The target is RecU from Inquilinus limosus, a Holliday junction resolvase, the kind of enzyme that cuts four-way DNA junctions.

Target sequence: MFEDHFTLMGKAAHVHRITDTAEVRGLNKTGFTKEQPSDFIVTENGVMYYAEVKSSSNPTSFPLSQIERGQRSAMIKQTAAGGLYFLFIHCLTKNIWFKVPAGVVLNAPKASLPWSSLNEYQWSIACKT

The starting design is a 74-residue minibinder: SYEERAREVEDQLRNARRNLIYFLADPDDIDEEVIRILMSELERLLKEHGGLASEELKKKVRKALKRAKEVLAQ

Predicted starting complex, target first:
């Protein structure tokens, strides 16, 4: 699991899962229910960032439609404030993970990100065997 | 080079405009903070680097800015 990566880091990292409010949001369209900025808040070696986890079985690209409105809003707000937001994307067909800065997502010229365009962001997930 | 700078400016304008339109599309869920951030970025790009972008793109950007101002005035 994504969280296990940080648990294996011990004292060097802390991961906090943000509560999912999708069910409450569906019942309230007046704006009383707030979309969550990401799945997690992570502090890694003293650096705090928002972390969103996505996966896709698409063989060529990651579809940007998987990014929710609240997540996109948080990417824009966090980036404008000088903060950090990463999208952790699991390419299921290749079993490769990418740690992608929000700016790459926000500046994507098309409705998807080709896997080949993410090679520099490749990330090694540690997990329990 | 001039061509690289022009491409970067046009990409920045297109990306910020696309995101602005995305957040303007739902009148029942207006995030004024994000709209103001995107408007500010577009206005800055036009003022500081507008000469590097096509008139067609700048016209589309100004139209989106006008719509955003109307939405925020409600």
């Amino acid at each position: 699991m994504f969280e296990d990566h940080f648990t294996l880091m011990g004292k060097a990292a802390h991961v906090h899962r943000i509560t999912d409010t999708a069910e409450v949001r569906g019942l309230n369209k007046t704006g009383f229910t707030k979309e969550q900025p990401s799945d997690f808040i992570v502090t890694e070696n003293g650096v705090m960032y928002y972390a969103e986890v996505k996966s896709s079985s698409n063989p060529t690209s990651f579809p940007l439609s998987q990014i929710e409105r609240g997540q996109r809003s948080a990417m824009i707000k966090q980036t404008a404030a000088g903060g950090l937001y990463f999208l952790f994307i699991h390419c299921l067909t290749k079993n490769i993970w990418f740690k992608v800065p929000a700016g790459v997502v926000l500046n994507a010229p098309k409705a998807s990100l080709p896997w080949s365009s993410l090679n520099e962001y490749q990330w090694s997930i540690a997990c329990k065997t | 080079s001039y061509e690289e700078r022009a491409r970067e400016v046009e990409d920045q304008l297109r990306n910020a405009r696309r995101n602005l339109i995305y957040f303007l599309a739902d009148p029942d869920d207006i995030d004024e903070e994000v709209i103001r951030i995107l408007m500010s970025e577009l206005e800055r790009l036009l003022k500081e680097h507008g000469g590097l972008a096509s008139e067609e793109l700048k016209k589309k950007v100004r139209k989106a800015l006008k719509r955003a101002k109307e939405v925020l005035a409600q």

The site on RecU centres on a helical stretch where positively charged R69, R72 and K77 lie alongside polar S73 and nonpolar I76 and A80. A second patch, L106 to P109, runs from a helix into a loop and offers backbone groups for hydrogen bonding. The binder meets the site with helix 1, helix 2 and the loop between them.

All structures and outcomes here are computed, reflecting the predicted quality of the interface with no experiment behind them. Every mutation is in the binder, and each variant is built on and compared with the working design, the best one so far.

## Variant 1: I37E

Would I37E make the binder hold the target any differently? Yes, it is predicted to bind far more weakly. In helix 2, the binder's I37 rests against target K77 and A80. With glutamate there, no reliable bound arrangement emerges. The likely difficulty is placing a charge against nonpolar surface, even with a lysine nearby. I37 stays.

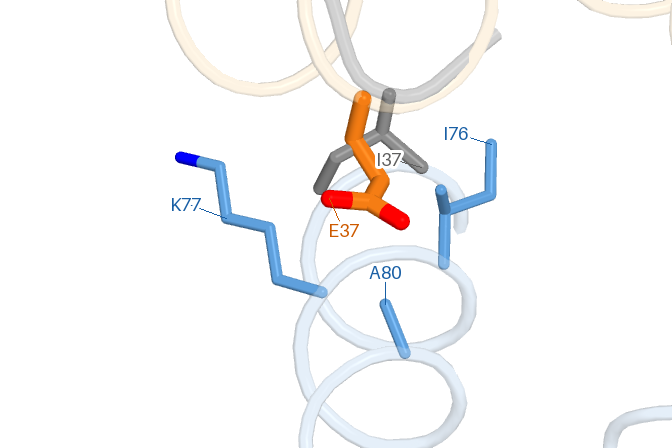
I37E beside target I76, K77 and A80, with the old side chain in gray, the new one in orange and target residues in blue. Here and below, any dashes link polar atoms that lie close in one sampled model; the description keeps to bonds found in a majority of the models.

## Variant 2: F23G

Is F23G likely to harm binding? Yes, the prediction is that it does. The binder's F23, in helix 1, lies across target R69, R72, S73 and I76. Glycine preserves the backbone hydrogen bond to R69 but gives up all that packing, and binder D31 loses its hydrogen bond to S73. The ring appears to provide coverage that backbone alone cannot, and it is kept.

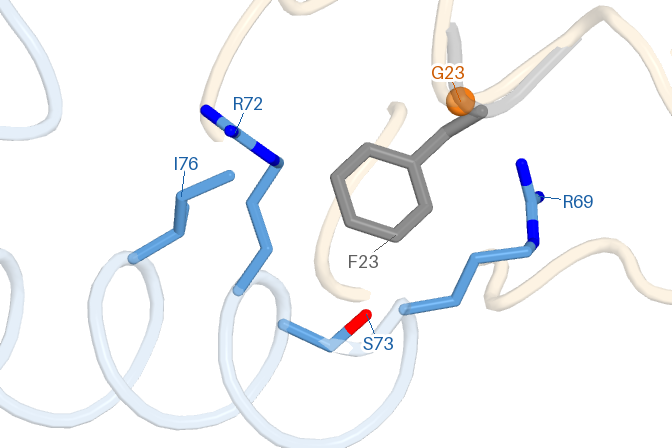
F23G with target R69, R72, S73 and I76.

## Variant 3: Y22K

How does Y22K affect recognition of the target? Predicted recognition suffers greatly. The binder's Y22, in helix 1, lies against target R69 and R72, and its backbone hydrogen bonds to R69. Lysine loses these contacts and brings a positive charge close to R72, while binder N15 loses a hydrogen bond to target N107. Aromatic rings pair well with arginine's flat charged group, so losing the ring probably hurts, with repulsion adding to the cost. Y22 stays.

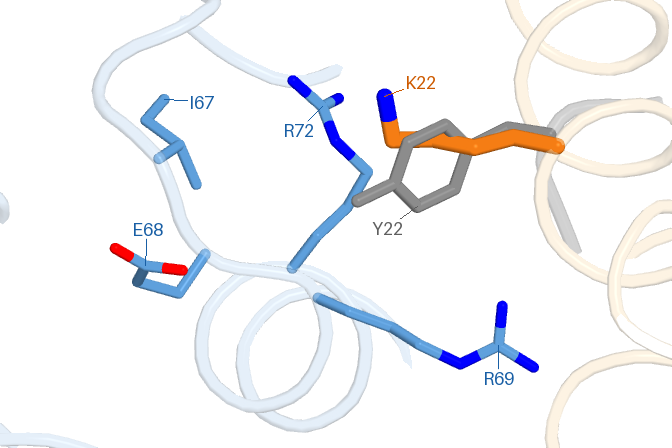
Y22K with target I67, E68, R69 and R72.

## Variant 4: E33K

Is the E33K variant at least as good as the working design? No, its predicted binding falls short. The binder's E33, in helix 2, touches target K77 and forms a salt bridge with it. Lysine still touches K77 but cannot make the bridge, and a distant hydrogen bond from binder N15 to target N107 also disappears. Setting one positive side chain beside another is a plausible penalty. The mutation is dropped.

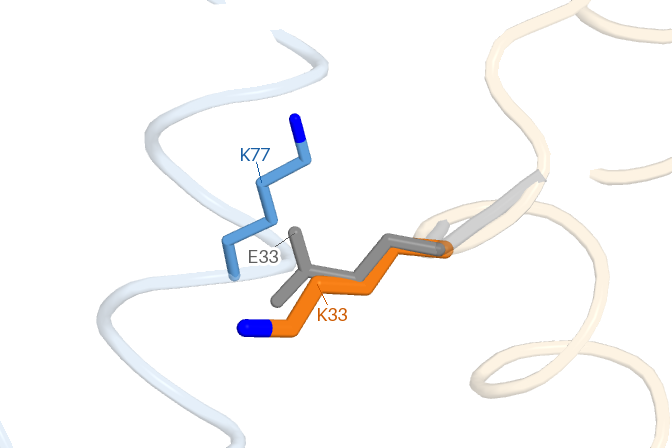
E33K with target K77.

## Variant 5: I30P and L45I

Which way does affinity move with I30P and L45I together? Upward, according to the prediction. Neither I30 in the binder's loop nor L45 in helix 2 has a lasting contact with the target. Afterwards, P30 just grazes target R69, and I45 still makes no steady contact. Binder D29 loses its packing and salt bridge with R69, and Y22 loses its backbone hydrogen bond to it.

These contacts do not explain the gain. Proline may stiffen the loop, but neither mutation is tested alone. Both enter the working design.

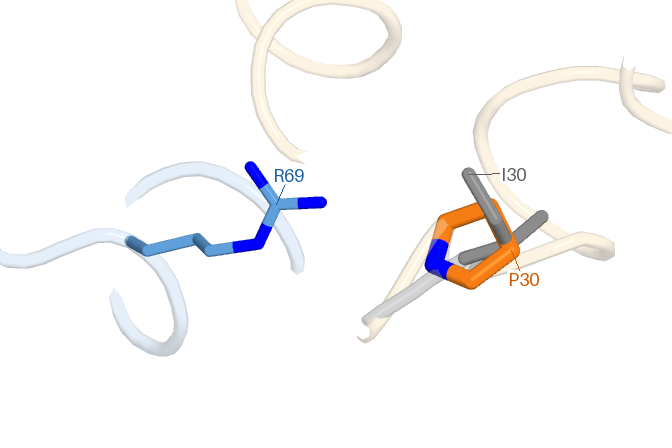
I30P with target R69.

## Variant 6: D31Y and E33D

Would D31Y with E33D change how tightly the binder holds? Yes, the modelled binding is weaker. In the binder's loop, D31 hydrogen bonds to target S73 and pairs with the charge of K77. Tyrosine trades both for packing against R69 and S73, while D33 in helix 2 keeps the K77 bridge. Binder F23 also loses contact with R69, and V34 with S73. The lost polar links are a reasonable suspect, though the two mutations cannot be separated. Neither is kept.

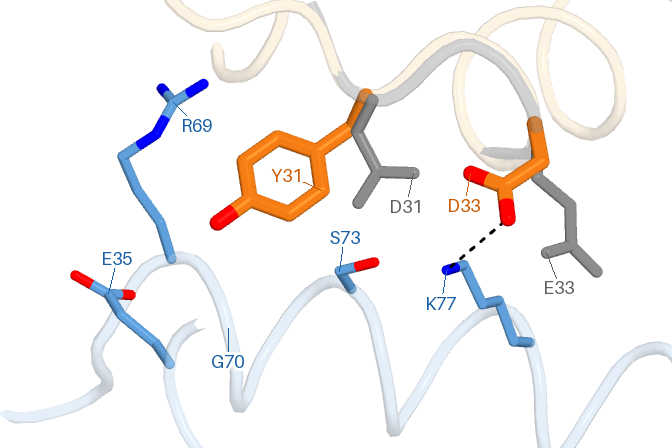
D31Y and E33D with target E35, R69, G70, S73 and K77.

## Variant 7: F23Y

Should we expect F23Y to hurt binding? Yes, it is predicted to be harmful. Tyrosine covers the same target residues as phenylalanine and adds hydrogen bonds to the side chain and backbone of target S73. However, the backbone bond to target R69 goes, and binder N19 no longer touches target I76. The new bonds may not repay the cost of taking a hydroxyl out of water and fitting it in. F23 remains.

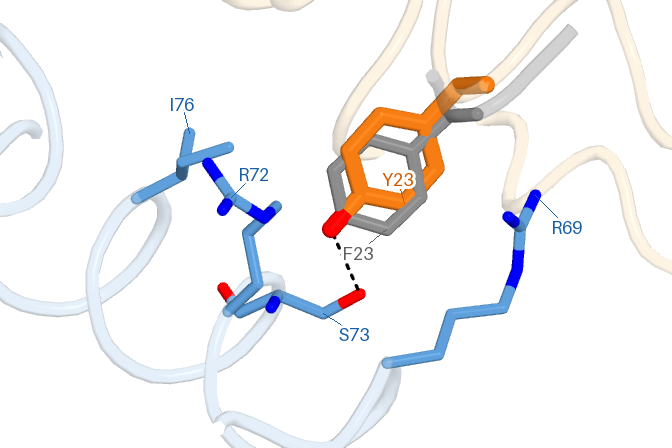
F23Y with target R69, R72, S73 and I76.

## Variant 8: D31E

What does D31E do to recognition of the target? In the prediction, it looks essentially the same. Glutamate makes the same hydrogen bond to target S73 and salt bridge to K77 as aspartate. This loop position seems able to absorb an extra carbon when the carboxylate is preserved. With nothing gained, the working design keeps D31.

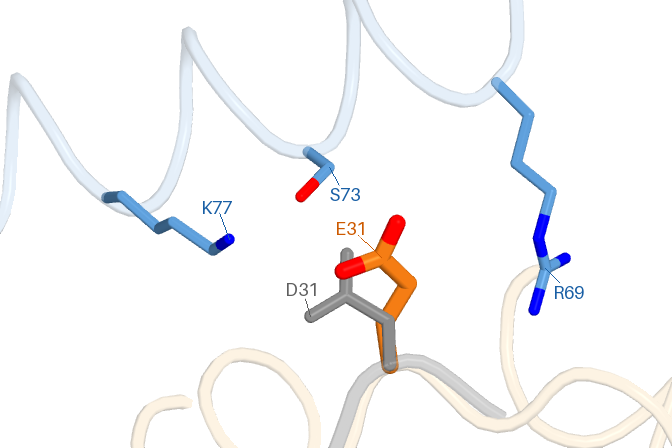
D31E with target R69, S73 and K77.

## Variant 9: E33P

Does E33P meet the standard of the working design? Yes, its computed binding is about equal. Proline still touches target K77, although the salt bridge is gone, as is the backbone hydrogen bond from binder F23 to target R69. The bridge therefore looks dispensable, which suggests that E33K suffers more from adding a positive charge than from removing a negative one. E33 is retained.

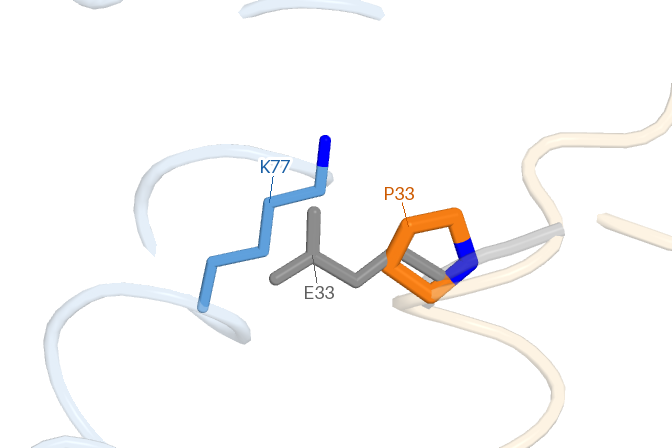
E33P with target K77.

## Variant 10: Y22S

In which direction does Y22S take affinity? Predicted affinity moves sharply downward. Tyrosine lies against target R69 and R72, whereas little serine holds no lasting contact. Binder N19 loses touch with target I76 and F23 loses its backbone bond to R69, although binder N15 gains a bond to the backbone of target N107. Since serine brings no repelling charge, the missing ring is the likely common cause with Y22K. Y22 stays.

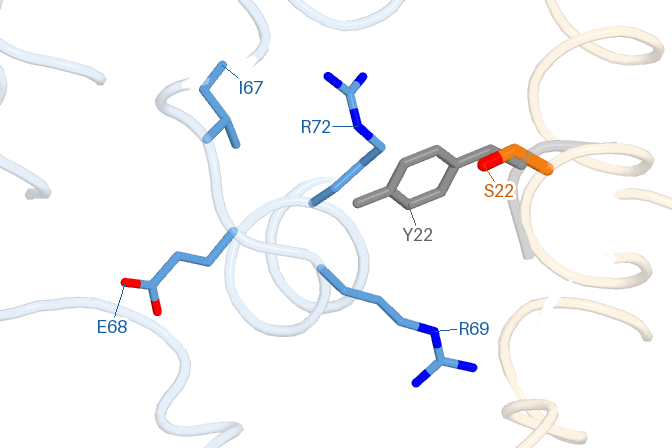
Y22S with target I67, E68, R69 and R72.

## Variant 11: R18V and F23M

Would R18V with F23M leave binding any different? Yes, it is expected to be far weaker. In helix 1, the binder's R18 hydrogen bonds to the backbone of target A108, and F23 covers the centre of the site. The variant has no dependable bound structure to inspect. Valine cannot make arginine's side-chain bond and methionine lacks a flat ring, so either or both may be responsible. The pair is discarded.

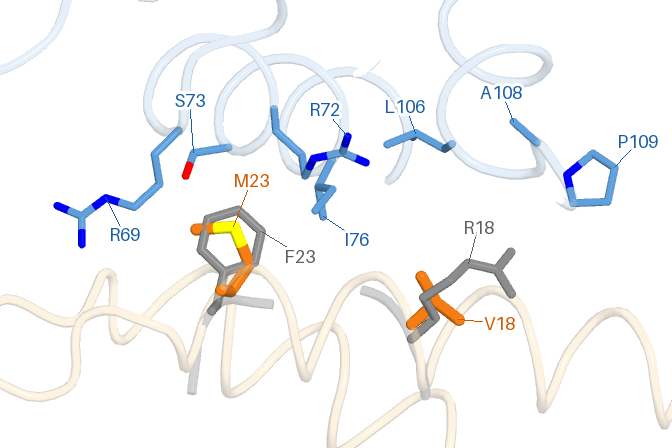
R18V and F23M with target R69, R72, S73, I76, L106, A108 and P109.

## Variant 12: D26Q

Is D26Q likely to be bad for binding? Yes, the computed result is worse. In the working design, loop residue D26 sits against target R69, and glutamine does too. Elsewhere, binder N19 loses contact with target I76, and F23 its backbone bond to R69. A negative charge may help near this arginine even without a salt bridge, though the local contacts do not settle the matter. D26 is kept.

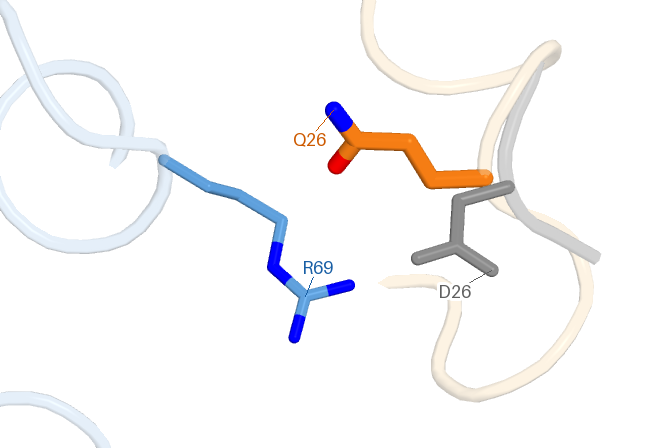
D26Q with target R69.

## Variant 13: N15P

How well does the binder recognise the target after N15P? Predicted recognition improves. The binder's N15, in helix 1, touches target N107 and hydrogen bonds to it, while proline keeps only the touch. Further away, binder D29 regains its salt bridge with target R69 and binder I37 reaches target I76, as the N19 contact with I76 and the F23 backbone bond to R69 disappear.

Proline usually strains a helix, but here it may shift helix 1 so that other parts seat better. P15 joins the working design.

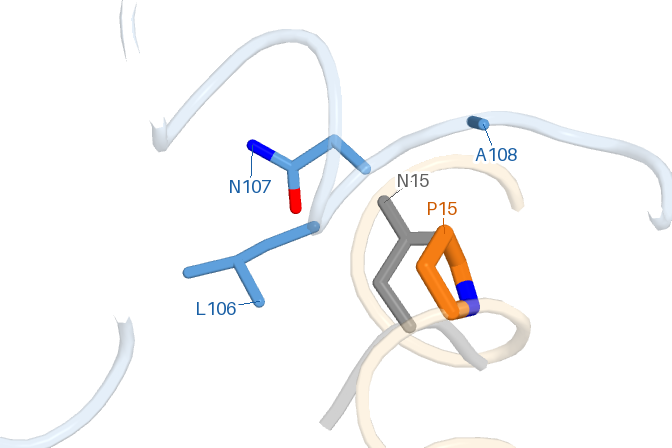
N15P with target L106, N107 and A108.

## Variant 14: F23N

Does F23N clear the bar set by the working design? No, it falls far short in predicted binding. Asparagine keeps none of the ring's contacts with target R69, R72, S73 and I76. Its binder neighbour Y22 also lets go of R69, and a new salt bridge from binder D26 to that arginine does not compensate. Phenylalanine seems both to cover this surface and to help position Y22. It stays.

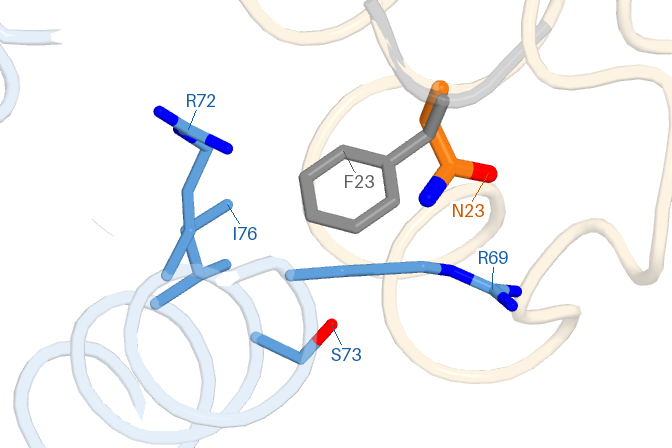
F23N with target R69, R72, S73 and I76.

## Variant 15: I37F

Where does affinity go with I37F? Steeply downward, as modelled. The binder's I37 now fits against target I76, K77 and A80. Phenylalanine retains I76 and A80 but loses K77, and neighbouring binder L38 comes away from I76. The larger, rigid ring probably disturbs the seating of helix 2. Together with I37E, this suggests that shape matters as well as nonpolar character. I37 remains.

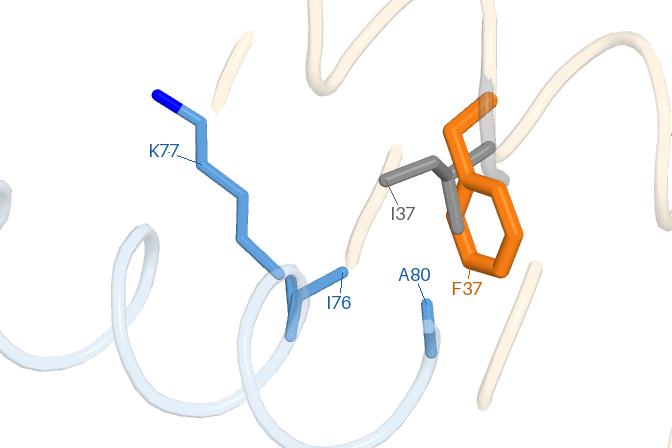
I37F with target I76, K77 and A80.

## Variant 16: P15D

Would P15D alter the strength of binding? Yes, it is predicted to weaken it. Aspartate touches target N107 as proline does, so the differences lie elsewhere. Binder Y22 loses its hydrogen bond to the backbone of target R69 and binder I37 leaves target I76, while F23 recovers its backbone bond to R69. This partly reverses the changes seen with N15P, supporting the idea that proline acts through the binder's overall fit. P15 is kept.

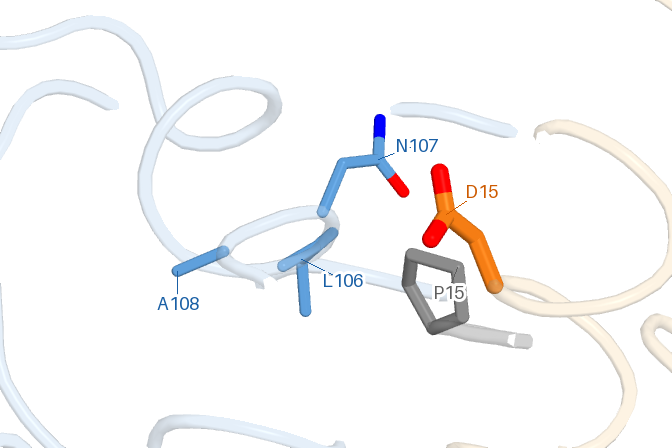
P15D with target L106, N107 and A108.

## Variant 17: V34A

Is V34A likely to harm binding? No, it is predicted to help. In helix 2, the binder's V34 presses against target S73, I76 and K77, whereas alanine only brushes them. Reduced contact does not itself explain an improvement. Alanine favours helices more than branched valine does, and its smaller size may relieve crowding against the target. A34 enters the working design.

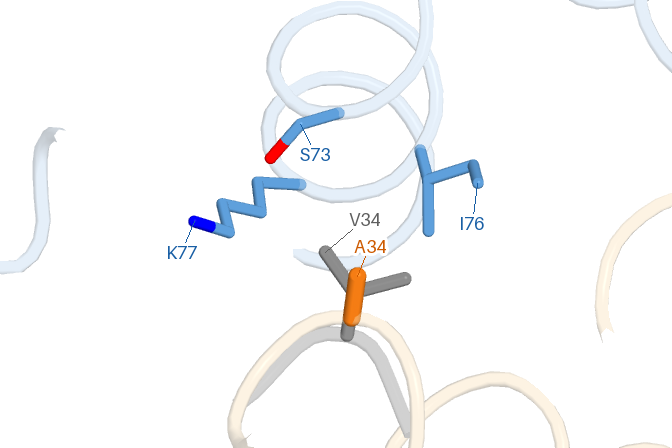
V34A with target S73, I76 and K77.

## Variant 18: A34D

What effect does A34D have on recognition? Modelled recognition suffers badly. Where alanine makes only glancing contact, aspartate sits against target S73, hydrogen bonds to it and forms a salt bridge with target K77. Meanwhile, binder D31 loses its own bond to S73, and binder D29 its bridge to target R69. The new carboxylate may compete with D31 and be costly to bury in a tight space. A34 stays.

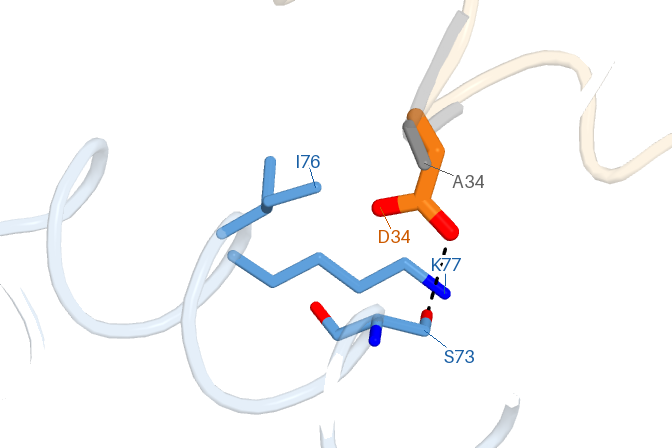
A34D with target S73, I76 and K77.

## The final design and what the target wants

The best design overall is variant 17, which carries N15P, I30P, V34A and L45I. It is predicted to bind far better than the starting design, and its interface is modelled with confidence.

Final sequence: SYEERAREVEDQLRPARRNLIYFLADPDDPDEEAIRILMSELERILKEHGGLASEELKKKVRKALKRAKEVLAQ

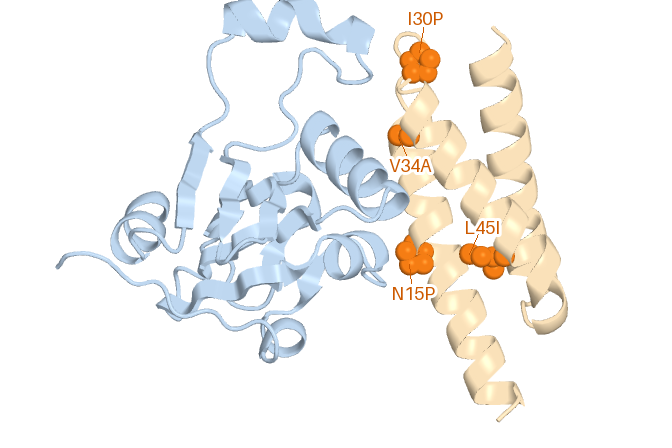
The whole final complex, with the target in pale blue, the binder in pale orange and side chains that differ from the start as orange spheres.

The predictions favour an interface built around binder Y22, F23 and I37. Position 22 calls for an aromatic ring against target R69 and R72. Position 23 does best with phenylalanine, spanning those arginines, S73 and I76. Position 37 suits a branched nonpolar side chain against target I76, K77 and A80, with binder L38 also resting on I76. Nearby, position 34 does best as a small alanine.

Around this core, the predictions favour an acidic binder loop facing the target's positive charges. D29 pairs with target R69, aspartate is preferred to glutamine at 26, and either aspartate or glutamate at 31 links to target S73 and K77. In helix 1, proline is preferred at 15, against target N107, while binder R18 and N19 hydrogen bond to the neighbouring target backbone, though neither is tested alone. Binder P30 and I45 are supported only as a pair.

The predictions disfavour removing either aromatic ring, adding a hydroxyl at 23, placing a charge or a bulky ring at 37, a positive charge at 33, or aspartate at 15 or 34. Extra hydrogen bonds and salt bridges do not guarantee better predicted binding at this site, so judge each one together with the contacts it displaces.